Client: My target is the SH2 domain of human SH2 domain-containing adapter protein E: WYHGAISRAEAESRLQPCKEAGYLVRNSESGNSRYSIALKTSQGCVHIIVAQTKDNKYTLNQTSAVFDSIPEVVHYYSNEKLPFKGAEHMTLLYPV

The starting design is a 64-residue minibinder: MSEEELLDDLLEYVGSYMLAARGISKEELRNRYMDEFEAALRNEGSVEDAADKAIDIIEEELDS

How does it sit?

Consultant: Every structure and binding effect here is computed, not measured. On the binder's first helix, Tyr13 hydrogen-bonds to the target's His47 backbone and touches Ile49. Binder Tyr17 lies against target Arg34, Ile49 and Ala51, while Leu19 and Ala20 meet target Gln62 and Asn61, respectively. On the third helix, Glu48 forms a salt bridge with target Arg8, and Asp52, Ile55, Asp56 and Glu59 surround target Arg34.

Client: What impact do Y13I and E48Y have on binding strength?

Consultant: Predicted strength increases, making this the working design. Ile13 loses the hydrogen bond and only grazes target Ile49. Tyr48 gives up the salt bridge but still touches target Arg8 and His47, and adds Val46. Binder Ser46 and Asp49 also reach Arg8, and Tyr17 reaches target Val50. Broader packing may outweigh the lost polar bonds, though neither mutation is isolated.

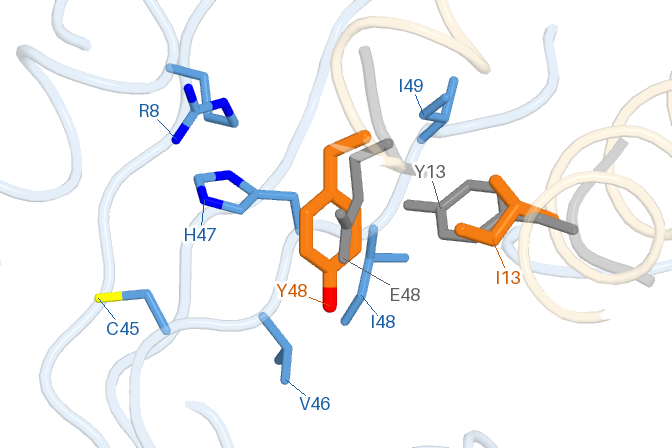
E48Y and Y13I, old side chains gray and new ones orange, with target Arg8, Val46, His47 and Ile49 in blue. Here and below, any dashes link polar atoms that lie close in one sampled model; the text counts only contacts that most of the models share.

Client: Do Y17L and D52Y weaken or strengthen binding?

Consultant: They greatly weaken predicted binding, and no reliable pose emerges. Leucine lacks the ring that covered target Ile49 and Ala51, and Tyr52 cannot replace the salt bridge to target Arg34. Either loss could matter, and neither mutation stays.

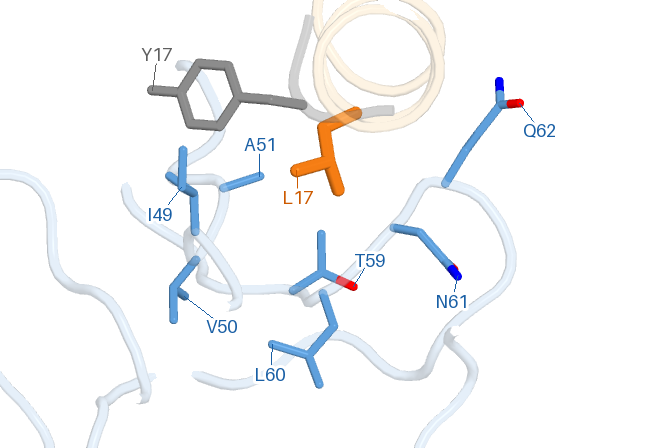
Y17L laid onto the earlier pose, near target Ile49, Val50 and Ala51.

Client: Are Y17N, I55K and D63F likely to make the binder stickier?

Consultant: No, it is predicted to be far less sticky, with no convincing placement. Asn17 is small and polar, and Lys55 would put positive charge where isoleucine touched target Arg34. Binder Asp63 only brushed target Lys54, so it seems a less likely cause.

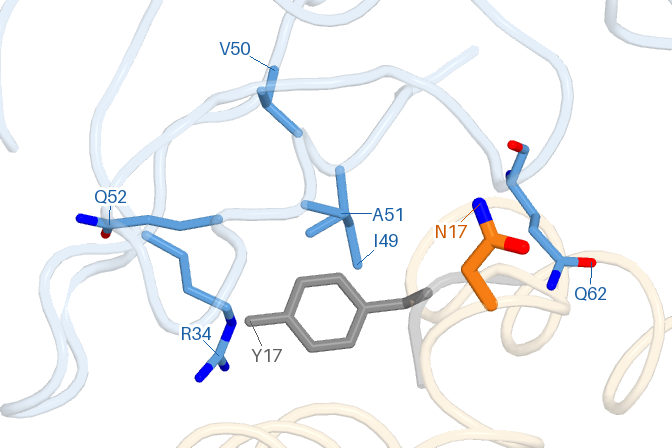
Y17N overlaid on the earlier pose, beside target Arg34, Ile49 and Ala51.

Client: How do L19Y, Y48T and E59T affect the bound state?

Consultant: The modelled bound state is destabilised. Tyr19 still meets target Gln62, but the short Thr48 keeps only target Arg8, losing Val46 and His47. Thr59 drops the salt bridge to target Arg34. Both losses plausibly contribute.

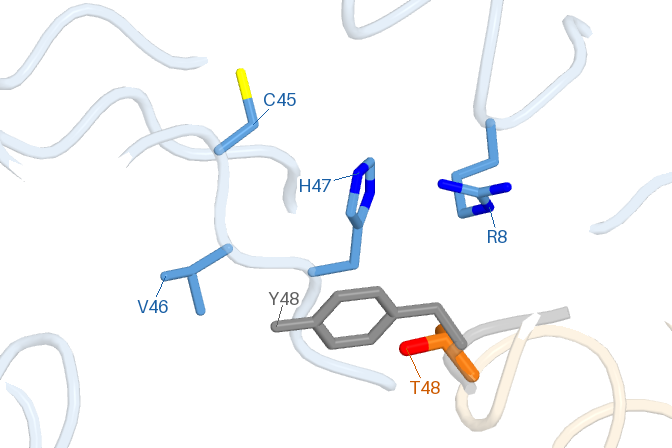
Y48T with target Arg8, Val46 and His47.

Client: Are A20K and Y48L enhancing, neutral or detrimental for affinity?

Consultant: Severely detrimental, by prediction, leaving the pose uncertain. A long, charged lysine may fit poorly where Ala20 touched target Asn61, and leucine lacks the flat face Tyr48 offered target Arg8 and His47.

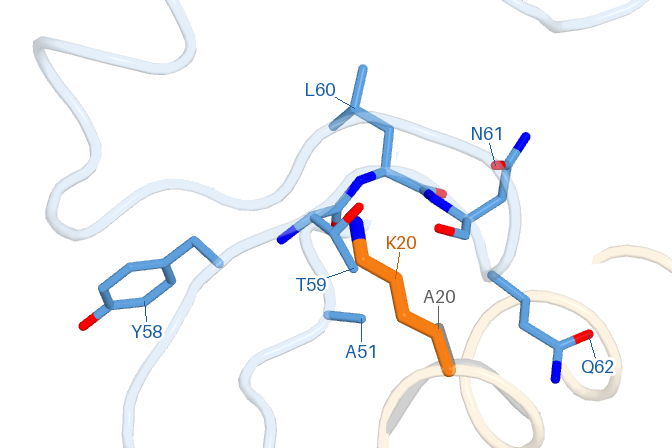
A20K placed on the earlier pose, near target Thr59, Asn61 and Gln62.

Client: Is binding worse or better with R22M, Y48R and D56N?

Consultant: Predicted binding is much worse, without a dependable pose. Met22 removes a positive charge near target Lys54, but Arg48 would introduce one beside target Arg8. Asn56 also neutralises an acid paired with target Arg34, so the costs may swamp any relief.

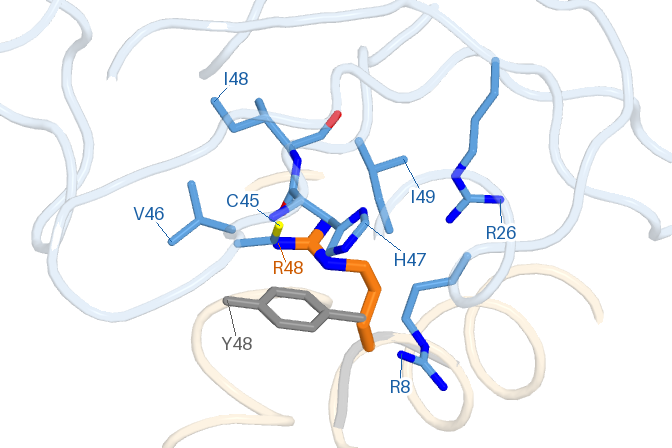
Y48R laid onto the earlier pose, beside target Arg8 and His47.

Client: What happens to binding strength with D9L, Y17L and L19K?

Consultant: Computed strength falls sharply, and the binder has no clear placement. Asp9 had no steady partner, whereas Leu19 touched target Gln62 and Tyr17 spanned target Arg34 and Ile49 through Ala51. Losing that ring is again a suspect.

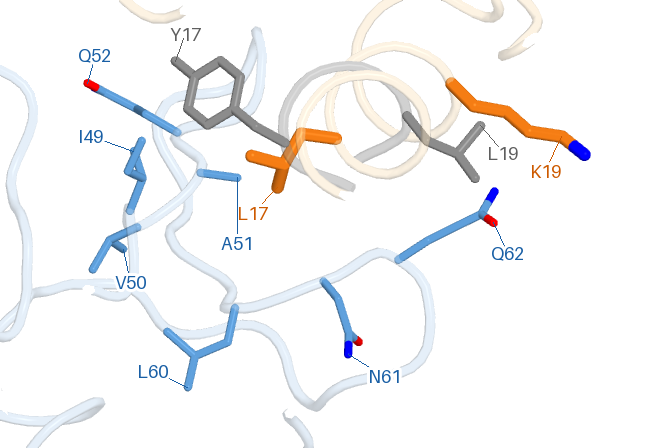
Y17L and L19K on the earlier pose, with target Ile49, Ala51 and Gln62.

Client: Do S16N, L19A and A20V weaken or strengthen binding?

Consultant: They strengthen predicted binding, and all join the working design. Asn16 rests against target Asn61, which serine only skimmed, and Ala19 still meets target Gln62. Where Ala20 touched just Asn61, valine also reaches target Ala51, Thr53, Thr59 and Gln62, suggesting its compact branch fills spare room. Binder Asp9 gains a salt bridge to target Lys85, while Tyr17 and Arg22 leave target Val50 and Lys54, respectively. The credit belongs to the set.

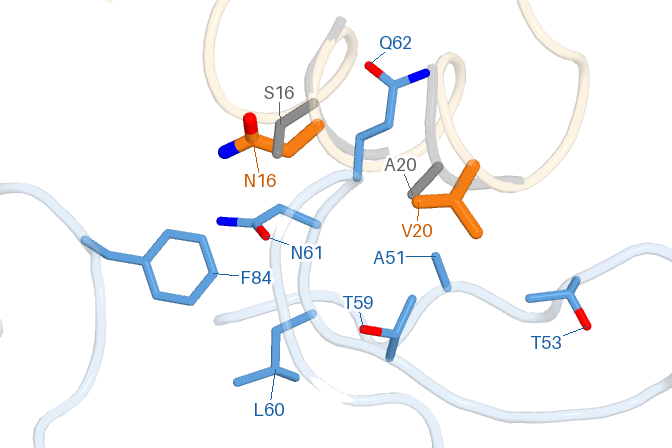
A20V and S16N with target Ala51, Thr53, Thr59, Asn61 and Gln62.

Client: Would D8R and N31R make it stickier?

Consultant: No, it is expected to be far less sticky, with no trustworthy pose. Neither binder Asp8, on the first helix, nor Asn31, on the second, steadily touched the target, so contacts don't explain this.

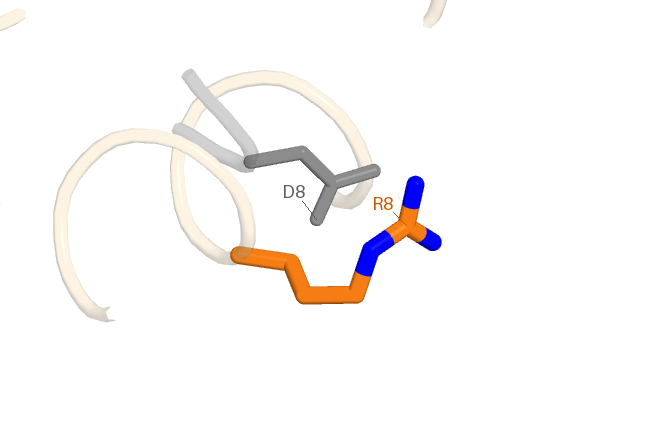
D8R, with no target residue close enough to draw.

Client: How would you characterise the bound state with S46A, I55V and E59A?

Consultant: Strongly destabilised in the prediction, and its geometry is unclear. Alanine lacks the hydroxyl of loop residue Ser46, which hydrogen-bonded to target Arg8. The other mutations trim a side chain and remove a charge beside target Arg34, so both arginine sites may suffer.

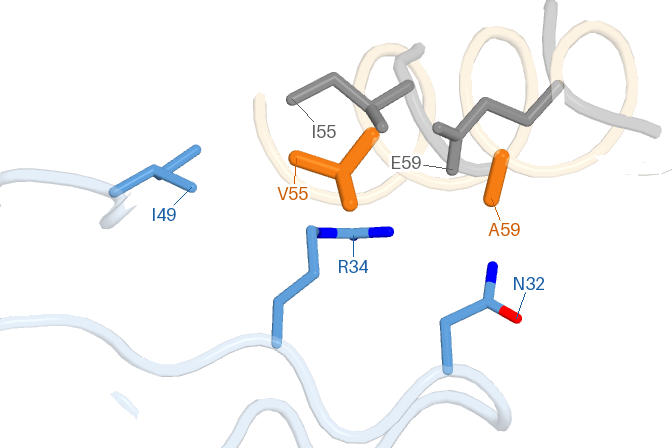
I55V and E59A overlaid on the earlier pose, near target Asn32, Arg34 and Ile49.

Client: How would you classify the effect of D9N and D49S on affinity?

Consultant: Highly detrimental to predicted affinity. Asn9 loses the salt bridge to target Lys85, and Ser49 loses the one Asp49 makes to target Arg8. Serine instead hydrogen-bonds to the target's His47 backbone, apparently too little compensation.

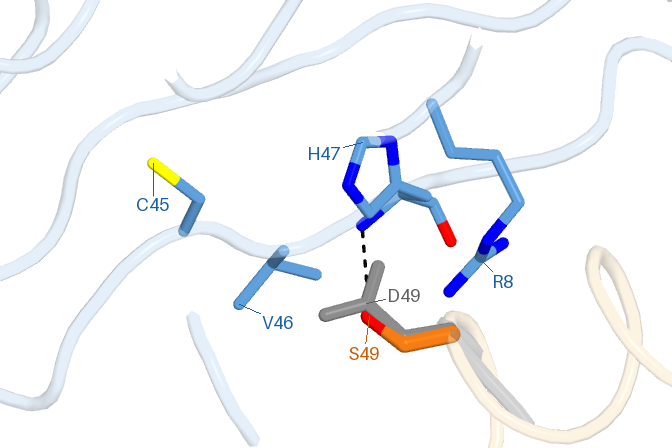
D49S with target Arg8 and His47, the old binder laid onto the new pose.

Client: Is binding worse or better with D8R, D52E and E60A?

Consultant: Far worse, as modelled, with no settled pose. Only Asp52 had steady partners, target Arg26 and Arg34. Glutamate preserves its charge, so the contacts offer no clear cause.

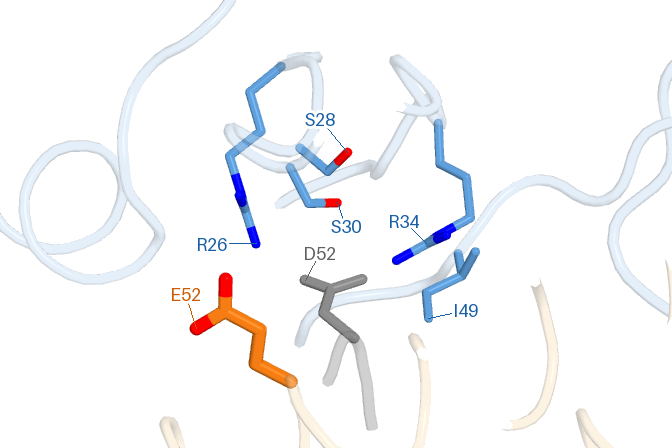
D52E placed on the earlier pose, beside target Arg26 and Arg34.

Client: What impact do F37I and D52E have on binding strength?

Consultant: Predicted strength is about the same, so the working design stands. Position 37, on the second helix, has no steady target contact either way. Glu52 keeps target Arg34 and exchanges the Arg26 salt bridge for a hydrogen bond to Ser36 and contact with Ile49, perhaps an even trade.

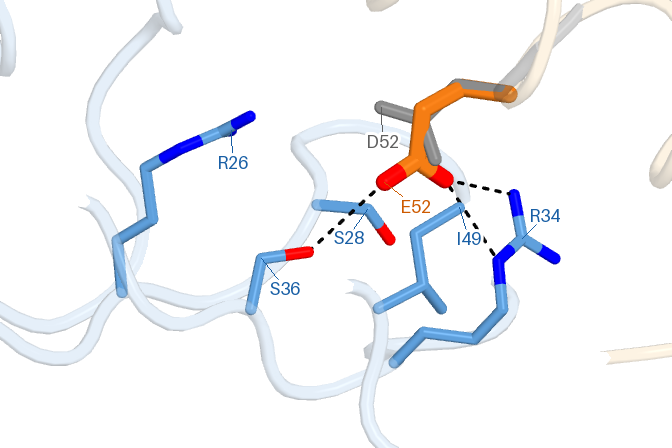
D52E with target Arg26, Arg34, Ser36 and Ile49.

Client: Do Y48W, D49E and D52K weaken or strengthen binding?

Consultant: They weaken computed binding greatly, leaving no credible pose. Lys52 reverses a charge that paired with target Arg26 and Arg34, probably causing repulsion. The larger Trp48 and Glu49 might also crowd target Arg8.

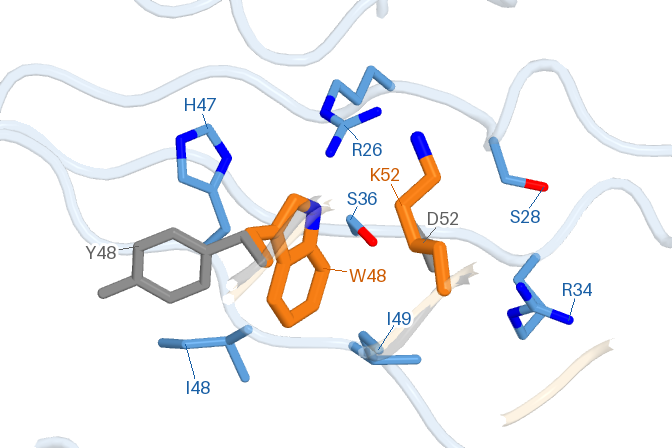
Y48W and D52K on the earlier pose, near target Arg26, Arg34 and His47.

Client: Are D9E, Y48E and D52E likely to make it stickier?

Consultant: No, the prediction is much less sticky. Glu9 loses target Lys85 despite keeping its charge, and Glu48 retains target His47 but loses Arg8 and Val46. Glu52 keeps the salt bridge to target Arg26 and adds Ser36 and Ile49, but holds Arg34 only through a backbone hydrogen bond. Acids evidently need suitable placement too.

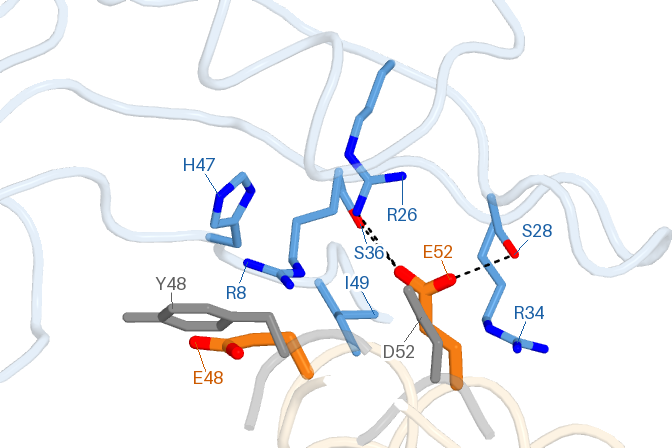
D52E and Y48E with target Arg8, Arg26, Arg34 and His47.

Client: What do E3R, D52E and E60A do to the bound state?

Consultant: The modelled bound state is stabilised, and all three enter the working design. Glu52 keeps the salt bridge and backbone hydrogen bond to target Arg34 but loses Arg26. Binder positions 3 and 60 have no steady partners before or after, so contacts leave the gain unexplained.

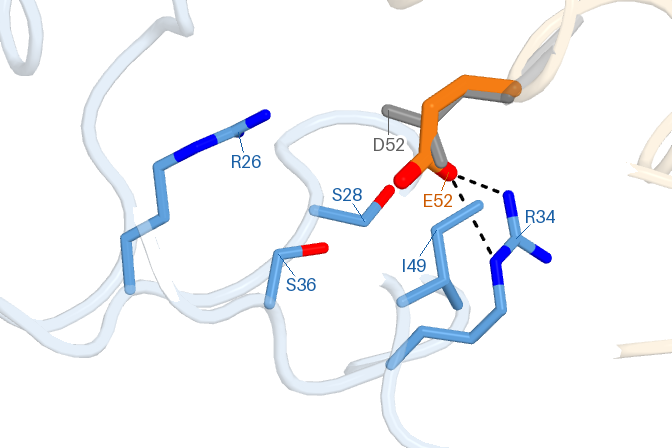
D52E beside target Arg26, Arg34 and Ser36.

Client: Are M1S, D8R and S64Q enhancing, neutral or detrimental?

Consultant: Enhancing for predicted affinity, so they are carried forward. Neither the binder's ends nor its position 8 steadily touches the target, before or after, and the reason is unclear. D8R also appears in two much poorer designs, a warning against judging one mutation from its group.

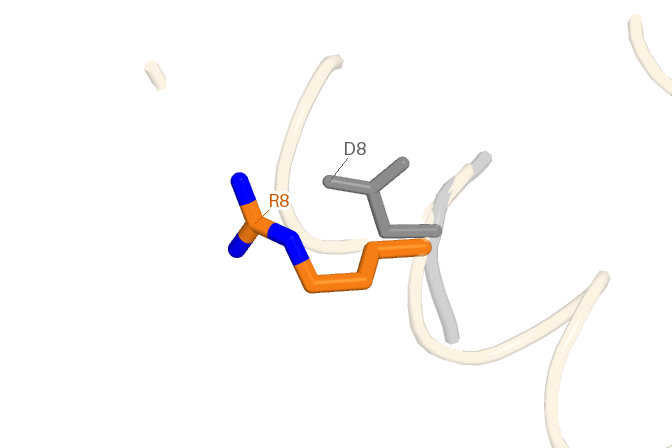
D8R on the binder, with no target residue near enough to show.

Client: Is binding worse or better with A19L, Y48E and D49L?

Consultant: Predicted binding is far worse, and the pose is unresolved. Leu19 has met target Gln62 before, so suspicion falls more on removing both the Tyr48 ring and the Asp49 charge from beside target Arg8.

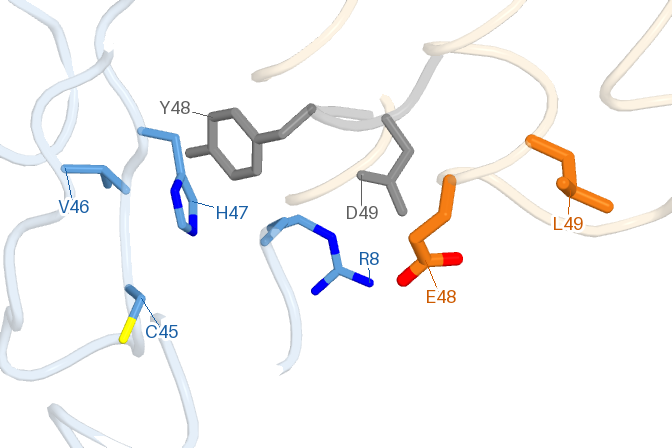
Y48E and D49L laid onto the earlier pose, with target Arg8, Val46 and His47.

Client: How do L6R, E12V and R22Y change binding strength?

Consultant: Computed strength decreases, so they are not kept. These first-helix positions lack steady target contacts in either design. Binder Ile13 gains contact with target Ile49, which doesn't explain a decline.

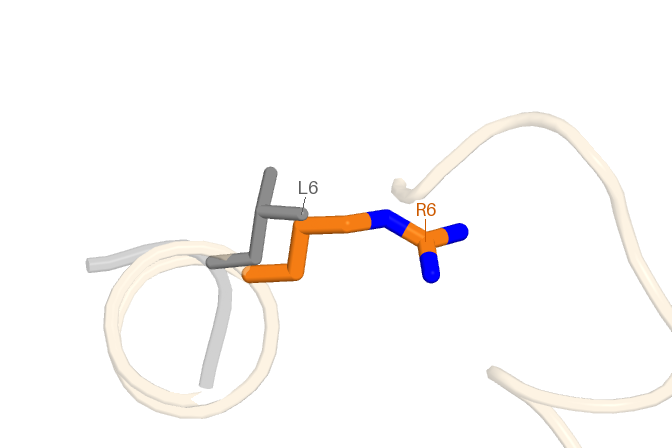
L6R, with no target residue close enough to draw.

Client: Which design is best overall?

Consultant: The one combining M1S, E3R, D8R, Y13I, S16N, L19A, A20V, E48Y, D52E, E60A and S64Q. It has a confidently modelled interface and is predicted to bind far better than the start: SSREELLRDLLEIVGNYMAVARGISKEELRNRYMDEFEAALRNEGSVYDAAEKAIDIIEAELDQ

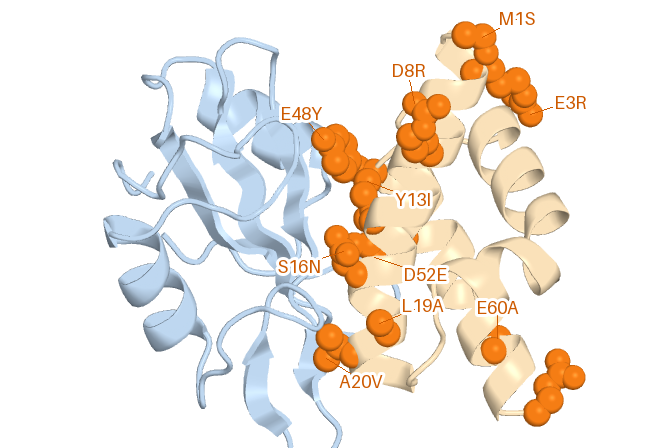
The final complex, target pale blue and binder pale orange, with side chains that differ from the start as orange spheres.

Client: What does this target want from a binder?

Consultant: The predictions favour aromatic packing flanked by well-placed acids. Binder Tyr17 covers target Arg34, Ile49 and Ala51, and binder Tyr48 covers target Arg8, Val46 and His47. A compact valine at binder position 20 suits the patch around target Thr59, with Asn16 and Ala19 meeting target Asn61 and Gln62.

They also favour acids at binder positions 52, 56 and 59 around target Arg34, with nonpolar Ile55 alongside; either aspartate or glutamate can serve at 52. Binder Ser46 and Asp49 give target Arg8 a hydrogen bond and a salt bridge, and binder Asp9 pairs with target Lys85.

They argue against replacing either tyrosine, neutralising those acids, or placing positive side chains at position 20 or facing the target's arginines. Because the mutations come in groups, each of these preferences remains an inference.